# Reading a minibinder interface, one mutant at a time

The starting design is a 90-residue minibinder that rests its third and fourth helices against a GIY-YIG domain-containing protein from Bacillales. All structures and binding outcomes here are computed predictions, not laboratory measurements.

Starting binder: QNYAPALEGLSPKARRIAEQTIAEIEILAELIERLKGAGADPEEVDFFRRQLKNVQSVVLSAKRYSEDELQEILNALKSLVRDAREVLAQ

Target: MITVNWYGPYSLDEFDQYEISLRKGIYAIYRVYGGKEKLIYIGKTTRSFYQRMREHKRDWLWNIRGQLQVRVGLLEFVEKQRYSDRKLADVEALLIVTHAPPENTTNAQYYYGREKLRVVSKGKRGEIRRLVSTEVHLEGV

In silico complex, binder last:
């Protein structure tokens, strides 16, 4: 089980003013248009949120209508688990498959992680479901 | 900037990480001035200044962070220093 503690939302125009932009983890990009927040992209970074957001702004976010916001998630572990880049990648893959954000690639139709995974999201999670699991995706077909 | 009060009461490991972070802060501050003097894009200079301010804030409140979190911040700062050097080399 991995817990993701979500923070935000932050305007992308102001995000690098916050200390949390130095951190690494999971993030979710939202478009606010006509007063509605919509999840458009889930990603991860092993470097820092600010570097990754700068890359996205340069590469594709400039072409998105509306205000852009980001919510960022820090991974928290139970006693016997520790962070690894692989666990971060597995969390990202599971969240992408489950939520299917429109700006993620089409090849994210199923989870490619090596291990069974349960992700519990807390805090300012936005549209991210509280509980996501490799076992839960089989329920209710 | 006087970091000495913020270092009081830190574990030996956390103090070492914070001291390394302070050293890297000074390096980044110098690189920012060199970028400005070399005529780098003002928006890019402002980006590095904002991130420098963020790291300074973390060190000033280092007691709020675990040793692992402080190491993560130091790693992010080293990446910033590398990025600033790459821009300067253009």
């Amino acid at each position: 089980m991995i817990t993701v503690n979500w923070y935000g939302p932050y305007s992308l125009d102001e995000f690098d003013q916050y200390e949390i932009s130095l951190r690494k983890g999971i993030y979710a990009i939202y478009r606010v248009y006509g007063g509605k927040e919509k999840l458009i992209y889930i990603g991860k970074t092993t470097r820092s949120f600010y570097q990754r957001m700068r890359e996205h702004k340069r590469d594709w976010l400039w072409n998105i209508r509306g205000q852009l916001q980001v919510r960022v998630g820090l991974l928290e572990f139970v006693e016997k688990q520790r962070y690894s880049d692989r666990k971060l990648a597995d969390v990202e893959a599971l969240l992408i498959v489950t939520h299917a954000p429109p700006e993620n690639t089409t090849n994210a139709q199923y989870y490619y992680g090596r291990e069974k995974l349960r992700v519990v999201s807390k805090g300012k999670r936005g549209e991210i479901r509280r509980l996501v699991s490799t076992e839960v995706h089989l329920e209710g077909v | 900037q006087n970091y000495a009060p913020a270092l009081e009461g830190l574990s030996p490991k956390a103090r070492r990480i914070a001291e390394q972070t302070i050293a890297e802060i000074e390096i980044l501050a110098e690189l920012i001035e060199r970028l400005k003097g070399a005529g780098a894009d003002p928006e890019e200079v402002d980006f590095f200044r904002r991130q420098l301010k963020n790291v300074q804030s973390v060190v000033l409140s280092a007691k709020r962070y675990s040793e692992d979190e402080l190491q993560e911040i130091l790693n992010a700062l080293k990446s910033l220093v590398r990025d600033a050097r790459e821009v300067l080399a253009q």

On helix 3, the binder's N54 hydrogen-bonds to the backbone of target D16 and Y18. Binder V55 and I73 cover target L22, while binder F47 and L80 lie against target Y50. Salt bridges join binder E44 to target R54, binder R50 to target D16, and binder E69 and E72 to target R23.

Each mutant changes the binder and is compared with the best design so far, from which it is made.

## 1. N54->H

Is N54->H worth making?

Result: Probably not; binding is predicted to fall sharply. Asparagine bonds to the target backbone while nestling against target E19 and L22, but the histidine mutant has no reliable pose. The ring may be unable to reproduce the amide's hydrogen-bond geometry.

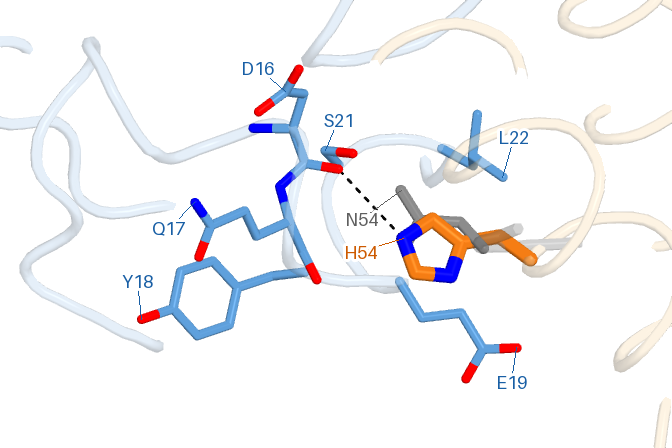
N54->H with the old side chain in gray, the new one in orange, and target residues including D16, Y18, E19 and L22 in blue. Dashes in these pictures mark polar contacts in a single prediction; the text counts only contacts that most of the models share.

## 2. E69->Q/D83->Y

Would you expect E69->Q/D83->Y to bind less well than the best design so far?

Result: Yes, weaker binding is anticipated. On helix 4, Q69 still touches target R23 but loses the salt bridge. Nearer that helix's end, D83 only grazes target Q51, whereas Y83 hydrogen-bonds to target R54. The lost charge pair may outweigh the new bond, though neither change is tested alone.

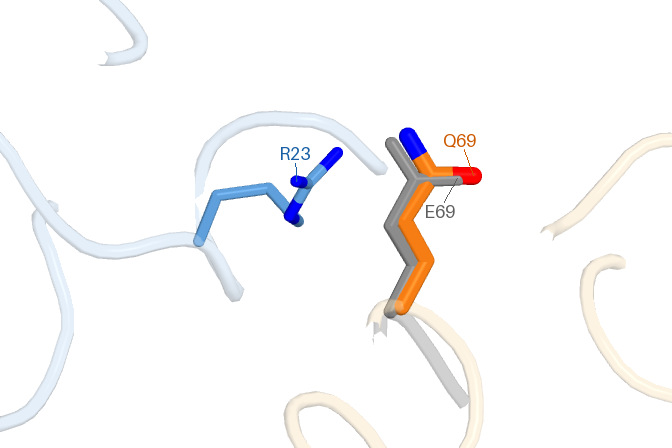
E69->Q beside target R23.

## 3. A76->G

Is predicted binding gained or reduced with A76->G?

Result: Greatly reduced in the prediction. A76, on helix 4, only brushes target L22 and Y50, yet with glycine the binder cannot be placed with confidence. Glycine's flexibility may loosen the helix, and the missing methyl may leave a gap.

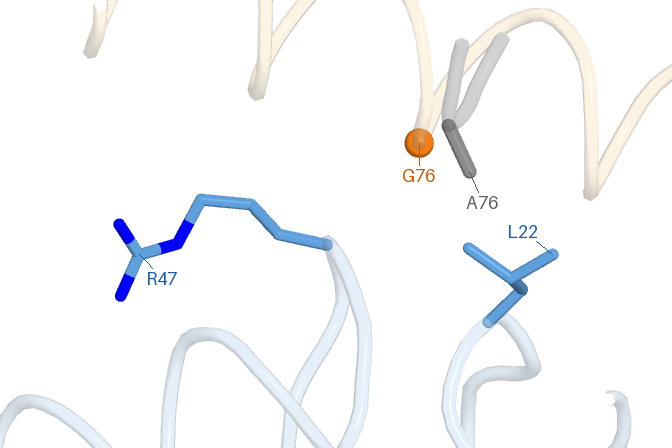
A76->G with target L22 and R47.

## 4. I73->L

Is I73->L likely to make the binder stickier?

Result: No, it is predicted to be far less sticky. I73 presses on target L22 from helix 4, and leucine yields no convincing complex. Since both side chains are hydrophobic and equal in size, the position of the branch probably matters.

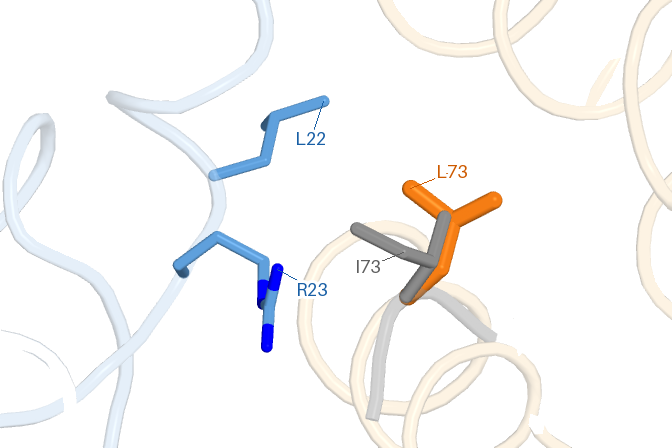
I73->L near target L22 and R23.

## 5. E72->R/D83->L

How does E72->R/D83->L compare with the best design so far?

Result: It is predicted to underperform badly, with no dependable pose. On helix 4, E72 forms a salt bridge with target R23 and hydrogen-bonds to the backbone of target K24. Arginine would plausibly be repelled by this positive patch, although the leucine at lightly engaged position 83 could also contribute.

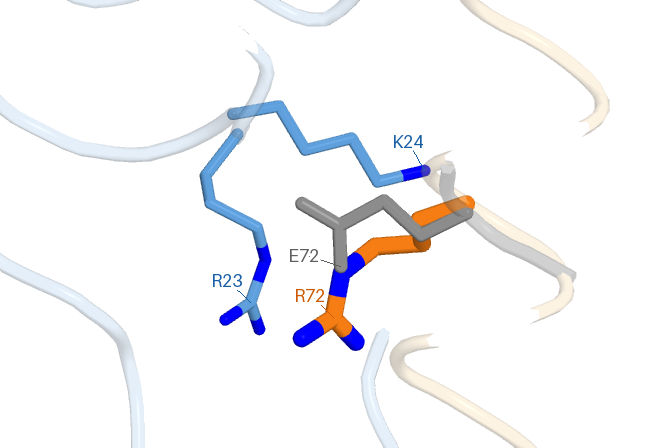
E72->R laid onto the earlier design's pose, with target R23 and K24.

## 6. N54->I

Would N54->I be worthwhile?

Result: Probably not; a large drop in binding is predicted, and the binder's placement becomes uncertain. Isoleucine's side chain cannot replace asparagine's hydrogen bonds to the backbone of target D16 and Y18, which likely leaves those groups without a partner.

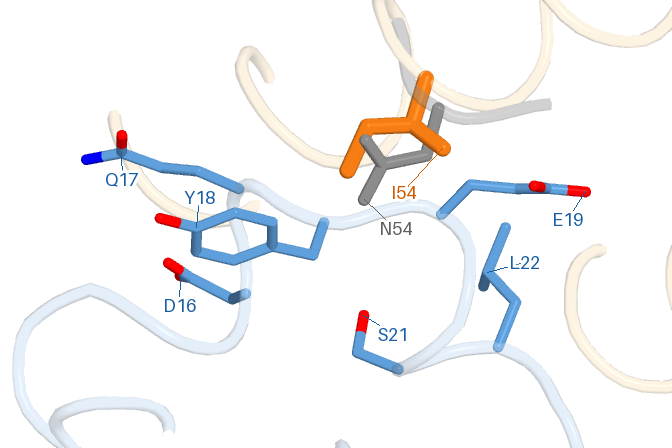
N54->I among target D16, Y18, E19 and L22.

## 7. Y65->K/D83->E

Would you anticipate weaker binding from Y65->K/D83->E?

Result: No, better binding is expected, and both changes carry forward. In the loop between helices 3 and 4, K65 replaces tyrosine's hydrogen bond to target E19 with a salt bridge. E83, one carbon longer than aspartate, reaches a hydrogen bond with target Y50 and a salt bridge with target R54.

Other contacts shift too: binder A76 settles onto target L22, while binder S79 loses its bond to target Q51. This mutant alone cannot divide the credit between its changes.

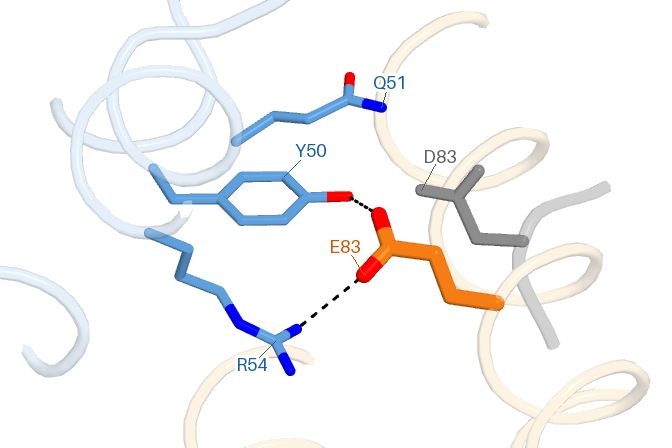
D83->E with target Y50, Q51 and R54.

## 8. N54->K

Does N54->K raise or lower predicted binding?

Result: It lowers predicted binding. Lysine keeps the backbone bond to target D16 and adds a hydrogen bond to target S21, but loses the backbone bond to target Y18. Binder Q51 and S57 also lose their bonds to target S21 and E19, respectively. The longer side chain seems to fit at its neighbors' expense.

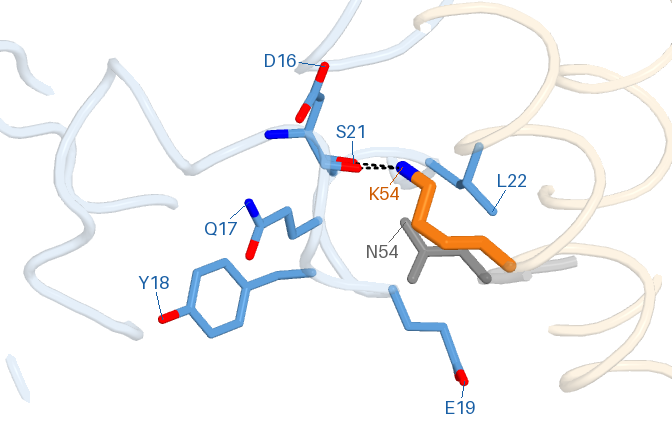
N54->K beside target D16, Q17, Y18, S21 and L22.

## 9. K65->Y

Should K65->Y make the binder stickier?

Result: No, binding is predicted to be about unchanged, so K65 stays. The salt bridge to target E19 reverts to a hydrogen bond, and either apparently serves. Because this mutant retains E83, it points to D83->E as the main source of the gain in mutant 7.

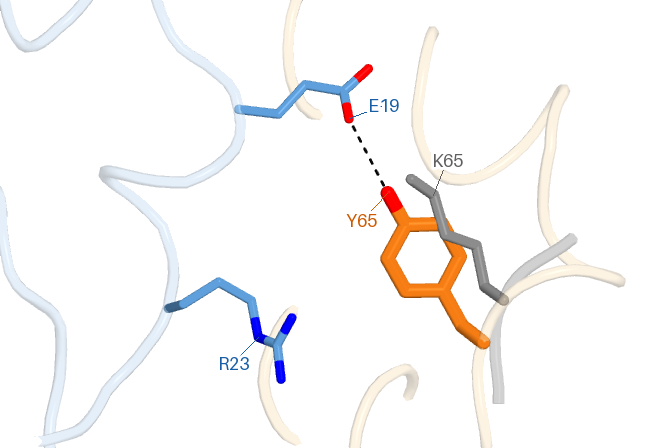
K65->Y near target E19 and R23.

## 10. V58->A

How does V58->A fare against the best design so far?

Result: It is predicted to outperform that design, and A58 is kept. Like valine, alanine touches target E19 from helix 3. Binder N54 now gains a backbone bond to target E19 and regains contact with target L22, although binder S57 packs less against that glutamate. The smaller side chain may let the helix seat better.

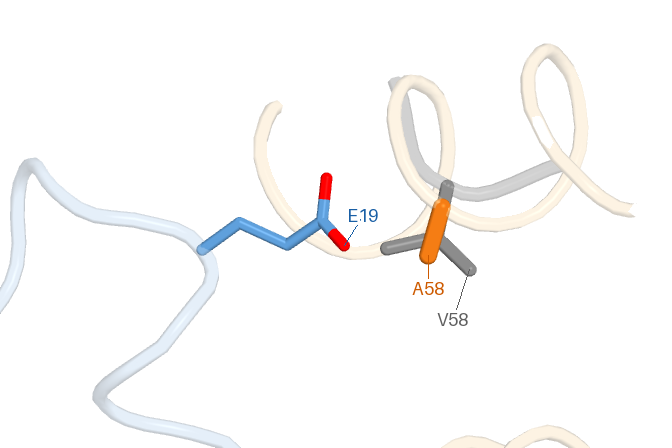
V58->A beside target E19.

## 11. L80->F

Is L80->F a change worth having?

Result: Probably not; predicted binding falls steeply. L80 lies against target Y50 from helix 4, and with phenylalanine no trustworthy pose emerges. The larger, rigid ring may crowd that tyrosine.

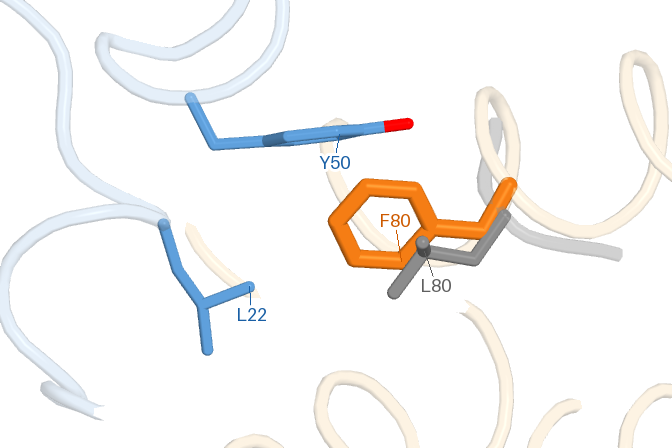
L80->F with target L22 and Y50.

## 12. R50->H/N54->G

Would you expect R50->H/N54->G to weaken binding?

Result: Yes, much weaker binding is anticipated, without any well-defined complex. Helix 3 gives up both the arginine that pairs with target D16 and the amide that bonds to the backbone of target D16, Y18 and E19. Either loss, or both, could be responsible.

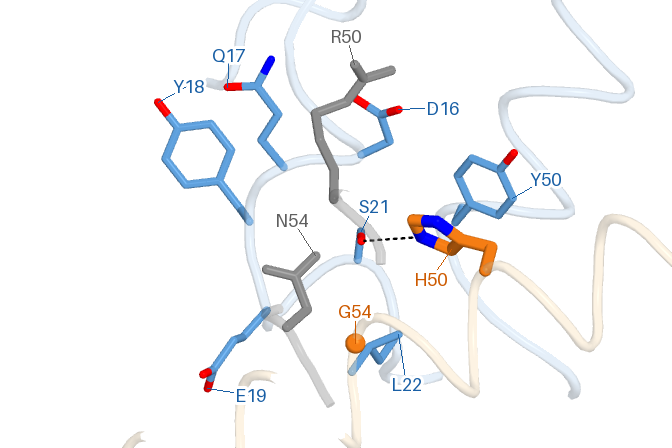
R50->H/N54->G with target D16, Y18, E19, L22 and Y50.

## 13. D41->P

Is binding predicted to be gained or reduced with D41->P?

Result: A reduction is predicted. Neither residue at this loop position makes lasting contact with the target, so the contacts do not explain the loss.

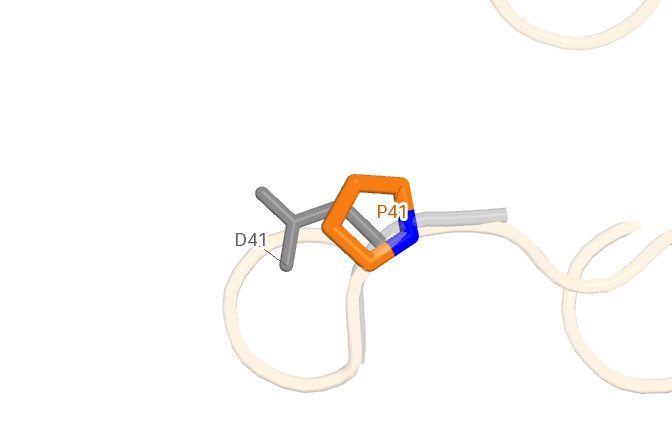
D41->P, with no target residue near enough to draw.

## 14. L80->V

Is the binder likely to be stickier with L80->V?

Result: No, it is expected to be much less sticky. Valine still touches target Y50, but binder I73 leaves target L22, and binder Q51 and E72 lose hydrogen bonds to target S21 and the target K24 backbone. The shorter, beta-branched side chain may shift how helix 4 sits.

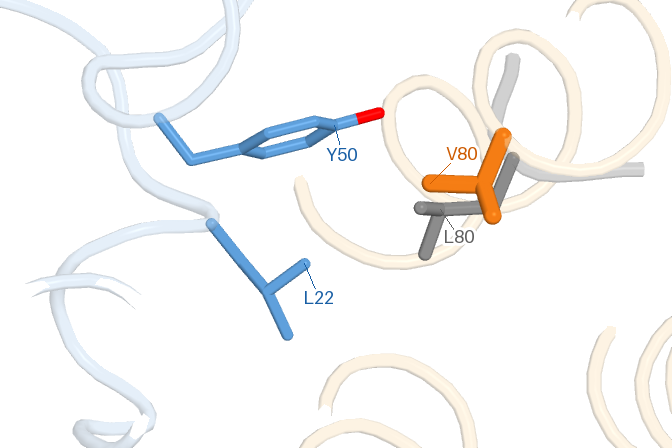
L80->V near target L22 and Y50.

## 15. L77->A

Where does L77->A stand against the best design so far?

Result: It is predicted to do better, and A77 carries forward. Neither leucine nor alanine at this helix 4 position steadily touches the target, so contacts offer no explanation. An adjustment in the binder's own packing is one possibility.

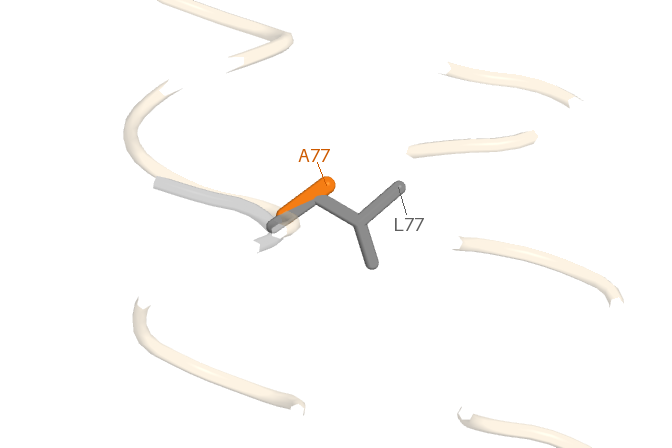
L77->A, with no target residue within drawing range.

## 16. R50->Y/A58->R

Is R50->Y/A58->R worth adopting?

Result: Probably not; a large loss of binding is predicted, and the pose becomes unreliable. R50 lies against target D16 and Q17, and tyrosine cannot replace its salt bridge to the aspartate. Arginine at 58 could attract target E19 but may be too bulky for alanine's place. The two effects cannot be separated here.

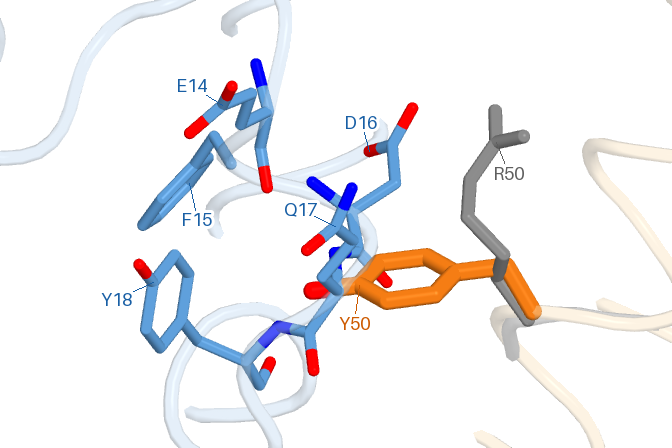
R50->Y laid onto the earlier design's pose, with target residues E14 through Y18.

## What this target wants from a binder

The best design overall is mutant 15, which carries V58->A/Y65->K/L77->A/D83->E. It has a confidently modelled interface and is predicted to bind far better than the start.

Final binder: QNYAPALEGLSPKARRIAEQTIAEIEILAELIERLKGAGADPEEVDFFRRQLKNVQSAVLSAKRKSEDELQEILNAAKSLVREAREVLAQ

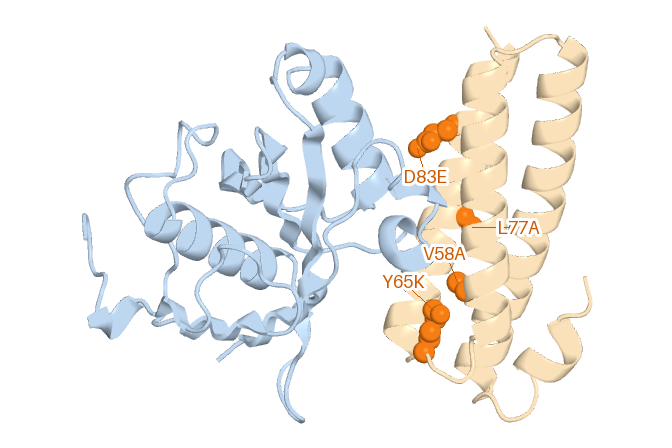
The final complex, with the target in pale blue, the binder in pale orange, and side chains that differ from the start as orange spheres.

The predictions favor asparagine at binder position 54, bonded to the backbone of target D16, Y18 and E19, with a small alanine nearby at 58. They also favor closely fitted hydrophobic side chains: binder V55, I73 and A76 around target L22, and binder F47 and L80 against target Y50. Away from direct contact, alanine is preferred to leucine at 77.

Around this center, the favored design matches charges. Binder E69 and E72 face target R23, binder E44 faces target R54, and binder R50 faces target D16. Glutamate suits position 83, where it ends up hydrogen-bonding to target Y50 and Q51, while either lysine or tyrosine at 65 can serve target E19. Binder E44, F47 and V55 are never varied, so their roles rest on modelled contacts alone.

The predictions argue against replacing binder N54, giving up the charge pairs with target R23 and D16, or placing glycine at 76 or proline at 41. They also discourage treating hydrophobic residues as interchangeable: position 73 favors isoleucine over leucine, and position 80 favors leucine over both valine and phenylalanine.